The target is the IS66 family insertion sequence element accessory protein TnpB.

Target sequence: MILSSAIRAYVYAEAVDMRKSIDALGQIVAMSMGLNPLSGHVFVFIARRRDKAKLLVWDRHGFWVLYKRLERGRFADPARLAGNGIAMSELVAWLDGIDLSRVKRLPAVTASMVA

Starting antibody Fv, with heavy chain (HC) and light chain (LC) each numbered sequentially: VH: EVQLVESGGGLVQPGRSLTLSCGASGFTFSDHFMHWVRQAPGKGLEWVSGITDLGLFTGYADSVKGRFIISRDNAKNSLYLHMRSLTAEDTALYYCAKAGDFPGPSRTAFDYWGQGTLVTVSS VL: QSVLTQPPSVSAAPGQKVAISCSGSTSNIGVNFVSWYQQFPGTAPKLLLYDNNKRPSGIPDRFSGSKSGTSATLGITGLQTGDEAVYFCSTLDSKLKARLFGGGTKLTVL

Predicted starting complex, target first:
Amino acid sequence: MILSSAIRAYVYAEAVDMRKSIDALGQIVAMSMGLNPLSGHVFVFIARRRDKAKLLVWDRHGFWVLYKRLERGRFADPARLAGNGIAMSELVAWLDGIDLSRVKRLPAVTASMVA
Amino acid sequence: EVQLVESGGGLVQPGRSLTLSCGASGFTFSDHFMHWVRQAPGKGLEWVSGITDLGLFTGYADSVKGRFIISRDNAKNSLYLHMRSLTAEDTALYYCAKAGDFPGPSRTAFDYWGQGTLVTVSS
Amino acid sequence: QSVLTQPPSVSAAPGQKVAISCSGSTSNIGVNFVSWYQQFPGTAPKLLLYDNNKRPSGIPDRFSGSKSGTSATLGITGLQTGDEAVYFCSTLDSKLKARLFGGGTKLTVL
């Protein structure tokens, strides 16, 4: 059901130094993205060379950081994904190296369309 | 009804310190991000600082970073701004602002503002 | 000097319409939602629009908003003398890591 609290991924538009602590990443979410770091959504940070990504997630008791380094290639430009967030399926595809700008998506139907 | 009441403004000499307070009522204070915004006489609005609902994260404008400290006491429904090393450029009306209850993840649009408390920094 | 650029003033006659622009960059308006505030002399700002174009309860539908690229626009139709105020745009800047306000636009209704 589309009315449940679905987890989304929010991609930060600017490159981030991968040495930033959990507290520094949480500050970016709160003050630079205007989102709650404790929401349970996934917040995505990408290195300038786009070879590394950190995912910040709150799980009721603490923060997790998932840290991926590509041994070859680069993640797609994060600025194209910034904004209202993306579905977790889209995040997984992007982390696998799929260029979401070249993917055709089904049209969304909103809950406000009722008779 | 939502009310935000600032206090603690006044005339201070350059280099001195001052603490502003904002008392909140009419909403669940601990559910909302809170902010300070200032307005120099005859000028526009300048964001000063923000703090998350539980106080875990804070942010500051570059012009005040290192000199100002935002804090909150959720048990007292109170927001604070501790200002050190004041200069004439800090002269302004200081507003307390509440982040609104908008659909989706947290938003930073400010749906309620206090009346402001005037800080004048002058020798 | 404001990173978000607004015209200093606009004017129009009662009953007419006006548009107030807010120009920014890819690091602010380009990637973040825009809000608009109305400020009458001697009073605190009041939220007029959020999320680019949404009105809080109590704001009449003659106030509208839009965003395209790195610019945002506040539209006001059916101008009334009570609309004379200063109007500010606001958004987050991801590069500066701060909330920005435009310099403000004084609306005069002649």
């Amino acid at each position: 059901m589309i009315l449940s609290s679905a987890i989304r991924a929010y991609v930060y538009a600017e490159a981030v130094d991968m040495r930033k602590s959990i507290d520094a990443l949480g500050q970016i979410v709160a003050m630079s993205m205007g989102l709650n770091p404790l929401s349970g959504h996934v917040f995505v940070f990408i290195a300038r060379r786009r070879d590394k990504a950190k995912l910040l997630v709150w799980d009721r008791h603490g923060f997790w950081v998932l840290y991926k380094r590509l041994e070859r290639g680069r993640f797609a430009d994060p600025a194209r994904l910034a904004g209202n967030g993306i579905a977790m399926s889209e995040l997984v595809a992007w982390l696998d190296g799929i260029d979401l700008s070249r993917v055709k998506r089904l049209p969304a139907v909103t809950a406000s369309m009722v008779a | 009804e939502v009310q935000l009441v600032e206090s603690g403004g006044g005339l201070v000499q350059p280099g001195r310190s001052l603490t502003l307070s904002c008392g909140a009522s009419g909403f669940t204070f601990s559910d909302h991000f809170m902010h300070w915004v200032r307005q120099a006489p005859g000028k526009g609005l300048e964001w000063v600082s923000g703090i998350t609902d539980l106080g875990l994260f804070t942010g500051y404008a570059d012009s005040v970073k290192g000199r100002f400290i935002i804090s909150r006491d959720n048990a007292k429904n109170s927001l604070y701004l501790h200002m050190r090393s004041l200069t004439a450029e800090d002269t302004a009306l200081y507003y307390c602002a509440k982040a609104g209850d908008f659909p989706g993840p947290s938003r930073t649009a400010f749906d309620y503002w206090g009346q402001g408390t005037l800080v004048t920094v002058s020798s | 000097q404001s990173v978000l650029t607004q015209p200093p003033s606009v004017s129009a006659a009662p009953g007419q319409k006006v548009a107030i622009s807010c120009s920014g960059s890819t690091s602010n308006i380009g990637v973040n939602f825009v809000s608009w505030y109305q400020q009458f002399p001697g009073t605190a700002p009041k939220l007029l629009l959020y999320d680019n174009n949404k009105r809080p309860s109590g704001i009449p539908d003659r106030f509208s908003g839009s965003k395209s690229g790195t610019s945002a626009t506040l539209g006001i139709t059916g101008l009334q003398t009570g609309d004379e105020a200063v109007y500010f745009c606001s958004t987050l800047d991801s590069k500066l890591k701060a909330r920005l306000f435009g310099g403000g636009t004084k609306l005069t209704v002649l």

All structures and binding effects described here come from computational prediction, not from laboratory measurement.

Round 1 combines HC L56I, LC L92I and LC S94D. In the starting baseline, HC L56 rests on target L38, LC L92 on target M33, and LC S94 lies against target Y12 with a backbone hydrogen bond. Introducing the three mutations is predicted to lower binding sharply. HC I56 only grazes L38, LC I92 shifts to target S32, and LC D94 keeps its bond while also meeting target E14. Poorer hydrophobic fit and two neighbouring acids are plausible costs, but cannot be separated.

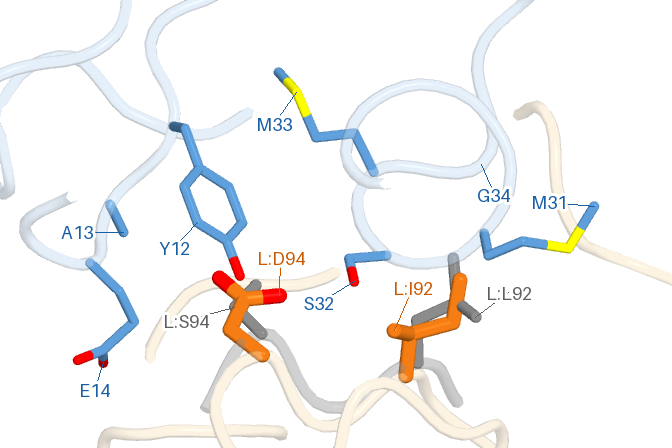
LC S94D and L92I near target Y12, E14, S32 and M33, with old side chains gray, new ones orange and target residues blue. Only one of the repeated predictions is pictured each time, with dashes for its possible hydrogen bonds; the text goes by what most predictions agree on, which may be fewer bonds.

Round 2 makes HC G50R, at a CDR-H2 glycine that just brushes target M31. The binder is now predicted to bind far less readily. The model cannot place it reliably on the target, perhaps because a long, charged side chain is hard to accommodate where there was none.

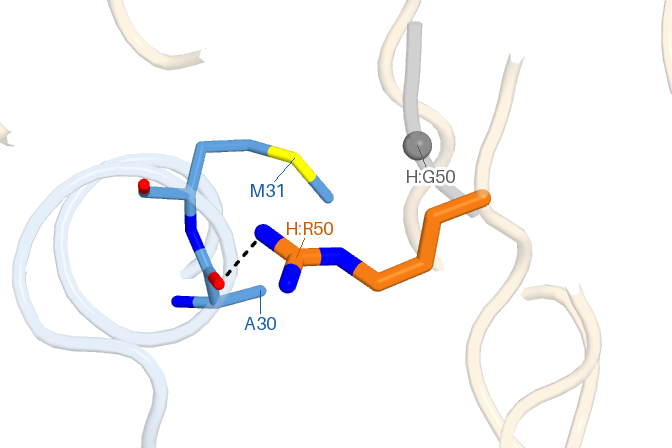
HC G50R beside target A30 and M31.

Round 3 tests HC F57V. This CDR-H2 phenylalanine spans target D23, G26, Q27, A30, P37 and F63. Predicted binding after the mutation is much worse than the baseline's. No dependable binding mode emerges. Valine is still hydrophobic, but probably too short to cover the helix face and reach P37 and F63.

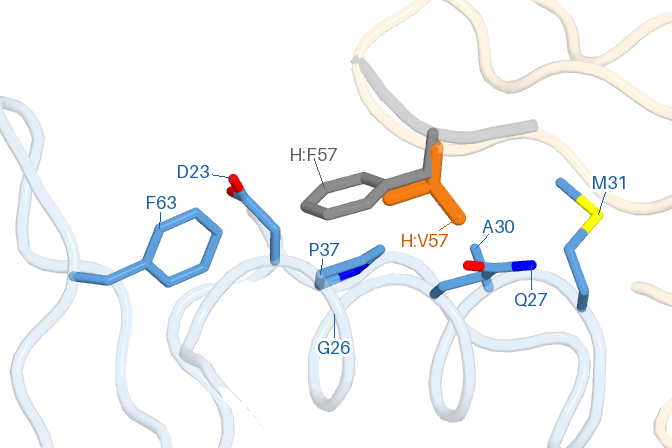
HC F57V, laid onto the earlier design's pose, with target D23, G26, Q27, A30, P37 and F63.

Round 4 introduces LC L92F, replacing the CDR-L3 leucine that contacts target M33. The variant's modelled grip is far looser than before. Its position on the target becomes uncertain. Since both side chains are nonpolar, the ring's size or shape is the likely problem.

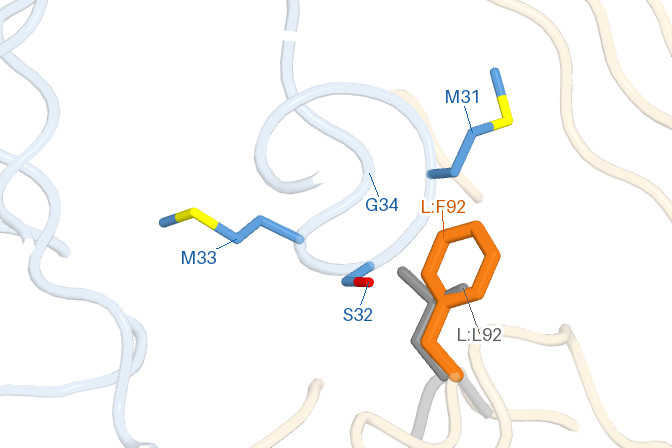
LC L92F near target M31 through G34.

Round 5 makes LC F33H in CDR-L1, where the phenylalanine leans on target N84. Introducing it is predicted to raise binding. The histidine hydrogen-bonds to N84, and LC S94 gains contact with target E14. A polar ring may suit the asparagine's amide better than a purely nonpolar one. This variant becomes the baseline.

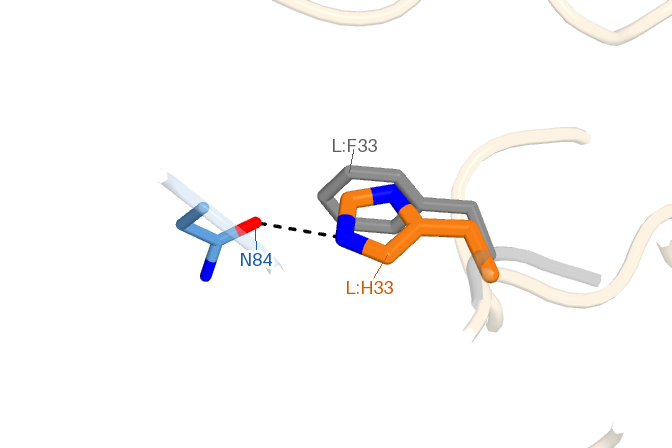
LC F33H beside target N84.

Round 6 combines HC F33E, HC P105S and LC S27P. HC F33 sits against target A30, L35 and N36, HC P105 against target Y10, and LC S27 only skims target E14. The binder is now expected to bind far less readily. No clear complex is predicted. Polar replacements at two nonpolar contacts could be responsible, as could the new proline's constraint on CDR-L1, so no single mutation can be blamed.

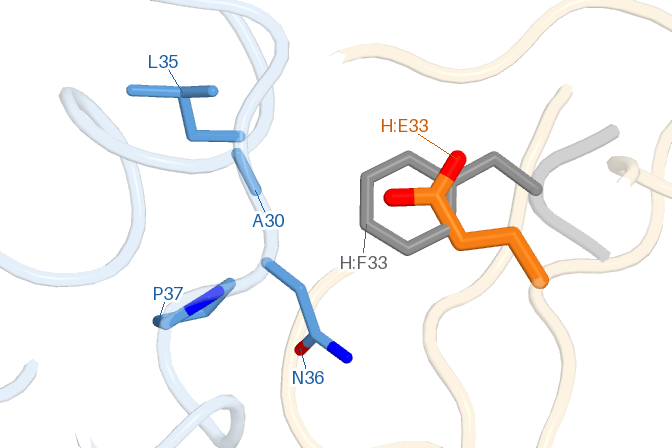
HC F33E with target A30, L35, N36 and P37.

Round 7 tests HC R107A, at a CDR-H3 arginine in marginal contact with target G34. Computed binding is worse than the baseline's. The alanine is just as marginal, but HC P105 loses target Y10, and LC K97 loses target I28 and S32. The arginine may help indirectly, by supporting the loop's shape or the binder's orientation.

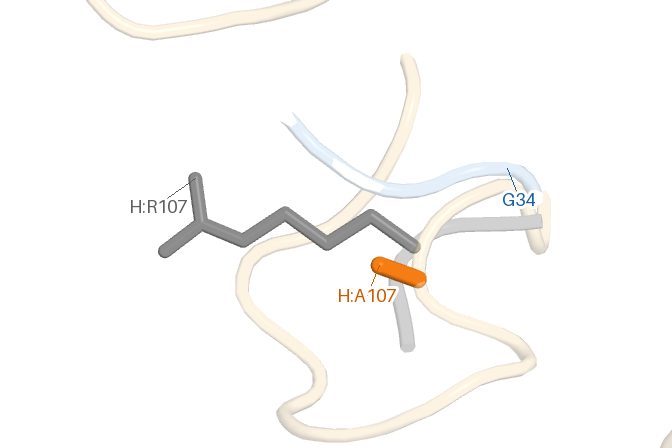
HC R107A beside target G34.

Round 8 changes CDR-H2 with HC D53E, L56S and T58E. HC D53 hydrogen-bonds to target N36, HC L56 covers target L38, and HC T58 makes a backbone hydrogen bond to target Q27. The variant's predicted grip is much looser. The model finds no convincing placement. Serine gives up a hydrophobic contact and the longer glutamates may fit poorly, though their separate effects are unknown.

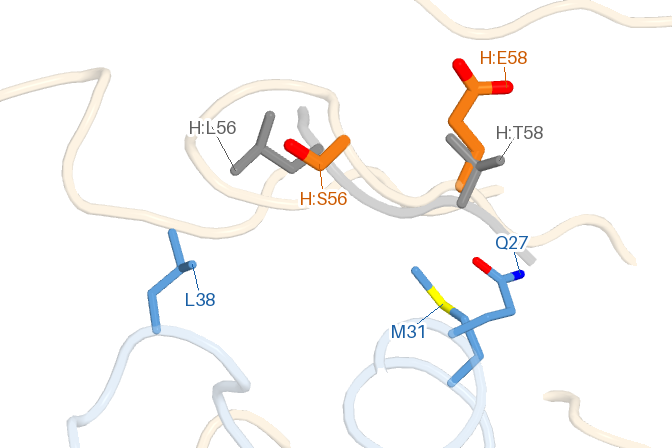
HC T58E and L56S with target Q27, M31 and L38.

Round 9 makes HC S106R in CDR-H3, where the serine lightly touches target G34 and L35. Introducing it is predicted to raise binding. The arginine touches the same residues just as lightly, so the contacts here do not explain the gain. The mutation joins the baseline.

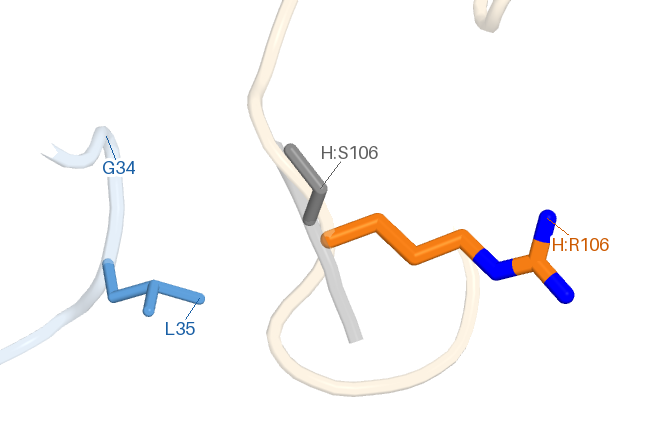
HC S106R near target G34 and L35.

Round 10 tests HC F33L, at the CDR-H1 ring that meets target A30, L35 and N36. The binder is now predicted to bind far less readily. Its placement is again unreliable. With only this position changed, hydrophobicity alone appears insufficient, and the broad, flat ring probably matters.

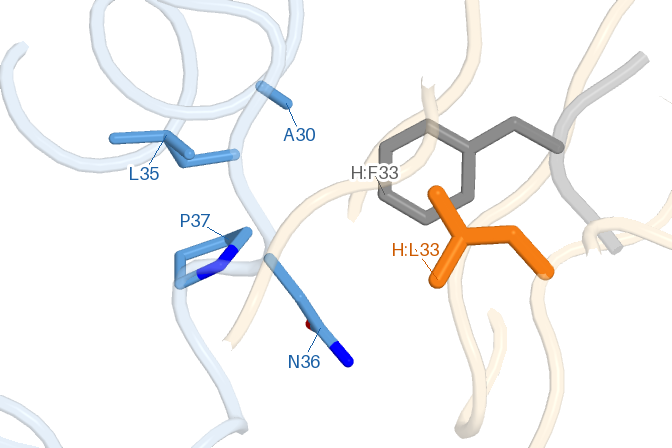
HC F33L with target A30, L35, N36 and P37.

Round 11 introduces HC L54K, at a CDR-H2 leucine that grazes target L38. Predicted binding is on par with the baseline's. Lysine remains peripheral, which probably explains the tolerance, while HC R106 gains a hydrogen bond to the backbone of target M33. The baseline is unchanged.

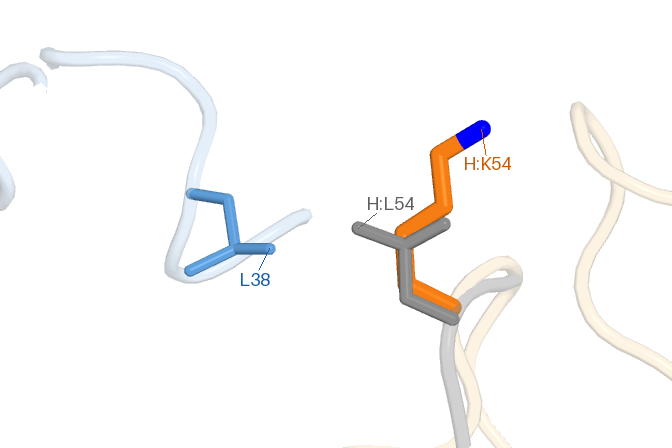
HC L54K beside target L38.

Round 12 combines HC L54K, HC A99V and LC K97E. HC L54 skims target L38, and HC A99 has no steady target contact. LC K97 lies against target I28 and S32, close to the like charge of target K20. The variant's modelled grip is tighter than before, and all three mutations enter the baseline.

HC K54 stays peripheral, HC V99 still has no steady contact, and LC E97 only brushes target Y12, I28 and S32. HC F33 loses target L35, and the hydrogen bonds from HC D53 and T58 disappear. Relief of charge repulsion is one possible reason for the gain, but this round cannot assign credit.

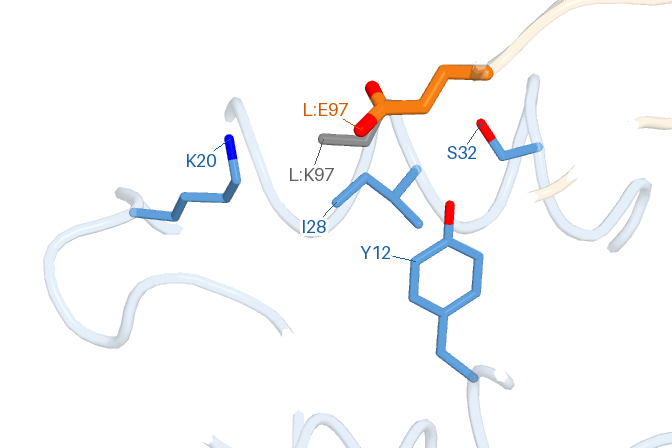
LC K97E with target Y12, K20, I28 and S32.

Round 13 makes the reversion LC E97K, at the glutamate loosely touching target Y12, I28 and S32. Introducing it is predicted to leave binding essentially intact. Lysine contacts Y12 and S32 and again approaches target K20, while HC T58 regains its bond to target Q27. Charge relief is therefore unlikely to explain round 12. HC A99V may contribute by adjusting the base of CDR-H3, though it has not been tested alone. The baseline keeps LC E97.

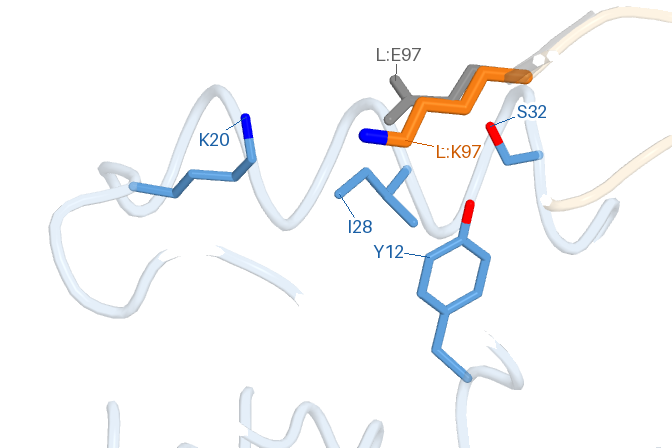
LC E97K with target Y12, K20, I28 and S32.

Round 14 makes the reversion LC H33F, at the histidine bonded to target N84. The binder is predicted to bind about as before. Phenylalanine gives up the hydrogen bond and settles against target G83. Histidine's advantage in round 5 thus seems to depend on the rest of the design. The baseline keeps LC H33.

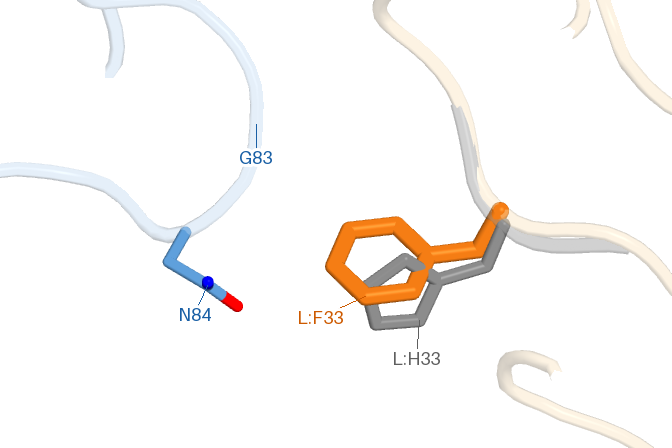
LC H33F beside target G83 and N84.

Round 15 tries HC G50R on the current baseline, where the glycine still just brushes target M31. Computed binding is much worse than the baseline's. Arginine lies against M31 and hydrogen-bonds to the backbone of target A30 and M31, and HC D53, K54 and T58 gain contacts. However, HC F33 loses target A30, HC T108 loses target G34, and LC V31 loses target A13. As in round 2, bulk here probably disturbs how the binder sits, and the added bonds do not compensate.

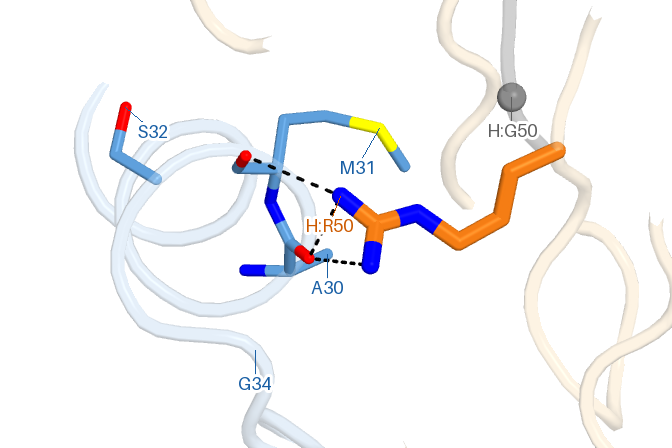
HC G50R with target A30, M31, S32 and G34.

The best design is the round 12 variant, carrying HC L54K, A99V and S106R with LC F33H and K97E. It is predicted to bind far better than the starting design, with a confidently modelled interface. In this complex, HC R106 hydrogen-bonds to target N84 and the backbone of target G83, which may account for its benefit. HC R107 forms a backbone-to-backbone hydrogen bond with target G34.

Final sequence: VH: EVQLVESGGGLVQPGRSLTLSCGASGFTFSDHFMHWVRQAPGKGLEWVSGITDKGLFTGYADSVKGRFIISRDNAKNSLYLHMRSLTAEDTALYYCAKVGDFPGPRRTAFDYWGQGTLVTVSS VL: QSVLTQPPSVSAAPGQKVAISCSGSTSNIGVNHVSWYQQFPGTAPKLLLYDNNKRPSGIPDRFSGSKSGTSATLGITGLQTGDEAVYFCSTLDSKLEARLFGGGTKLTVL

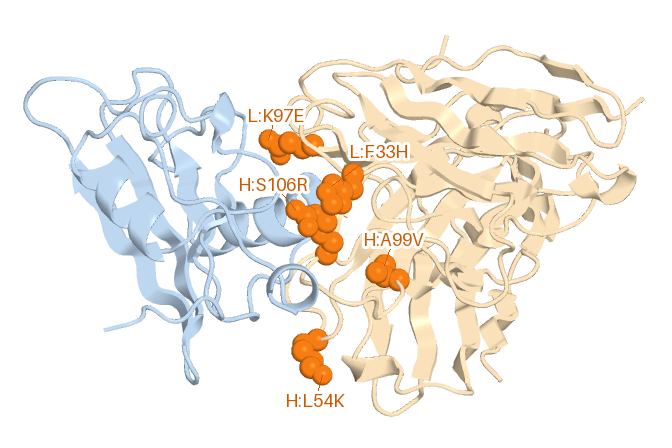
The whole final complex, with the target pale blue, the binder pale orange and side chains that differ from the start as orange spheres.

Against this target, the predictions favor two aromatic anchors: HC F57 across target D23, G26, Q27, P37 and F63, and HC F33 against target A30 and N36. They also favor leucine over phenylalanine at LC 92, beside target S32 and M33, and arginines at HC 106 and 107. HC L56 on target L38, HC P105 on target Y10 and L35, and LC S94 on target Y12 look worth keeping, although they were only changed in combinations.

Either histidine or phenylalanine can serve at LC 33 near target G83 and N84, with histidine favored in one background. HC 54 accepts leucine or lysine, and LC 97 either lysine or glutamate. The predictions argue against shrinking the anchors, stripping several contacts at once, or replacing HC G50 with a bulky arginine, even when it adds hydrogen bonds.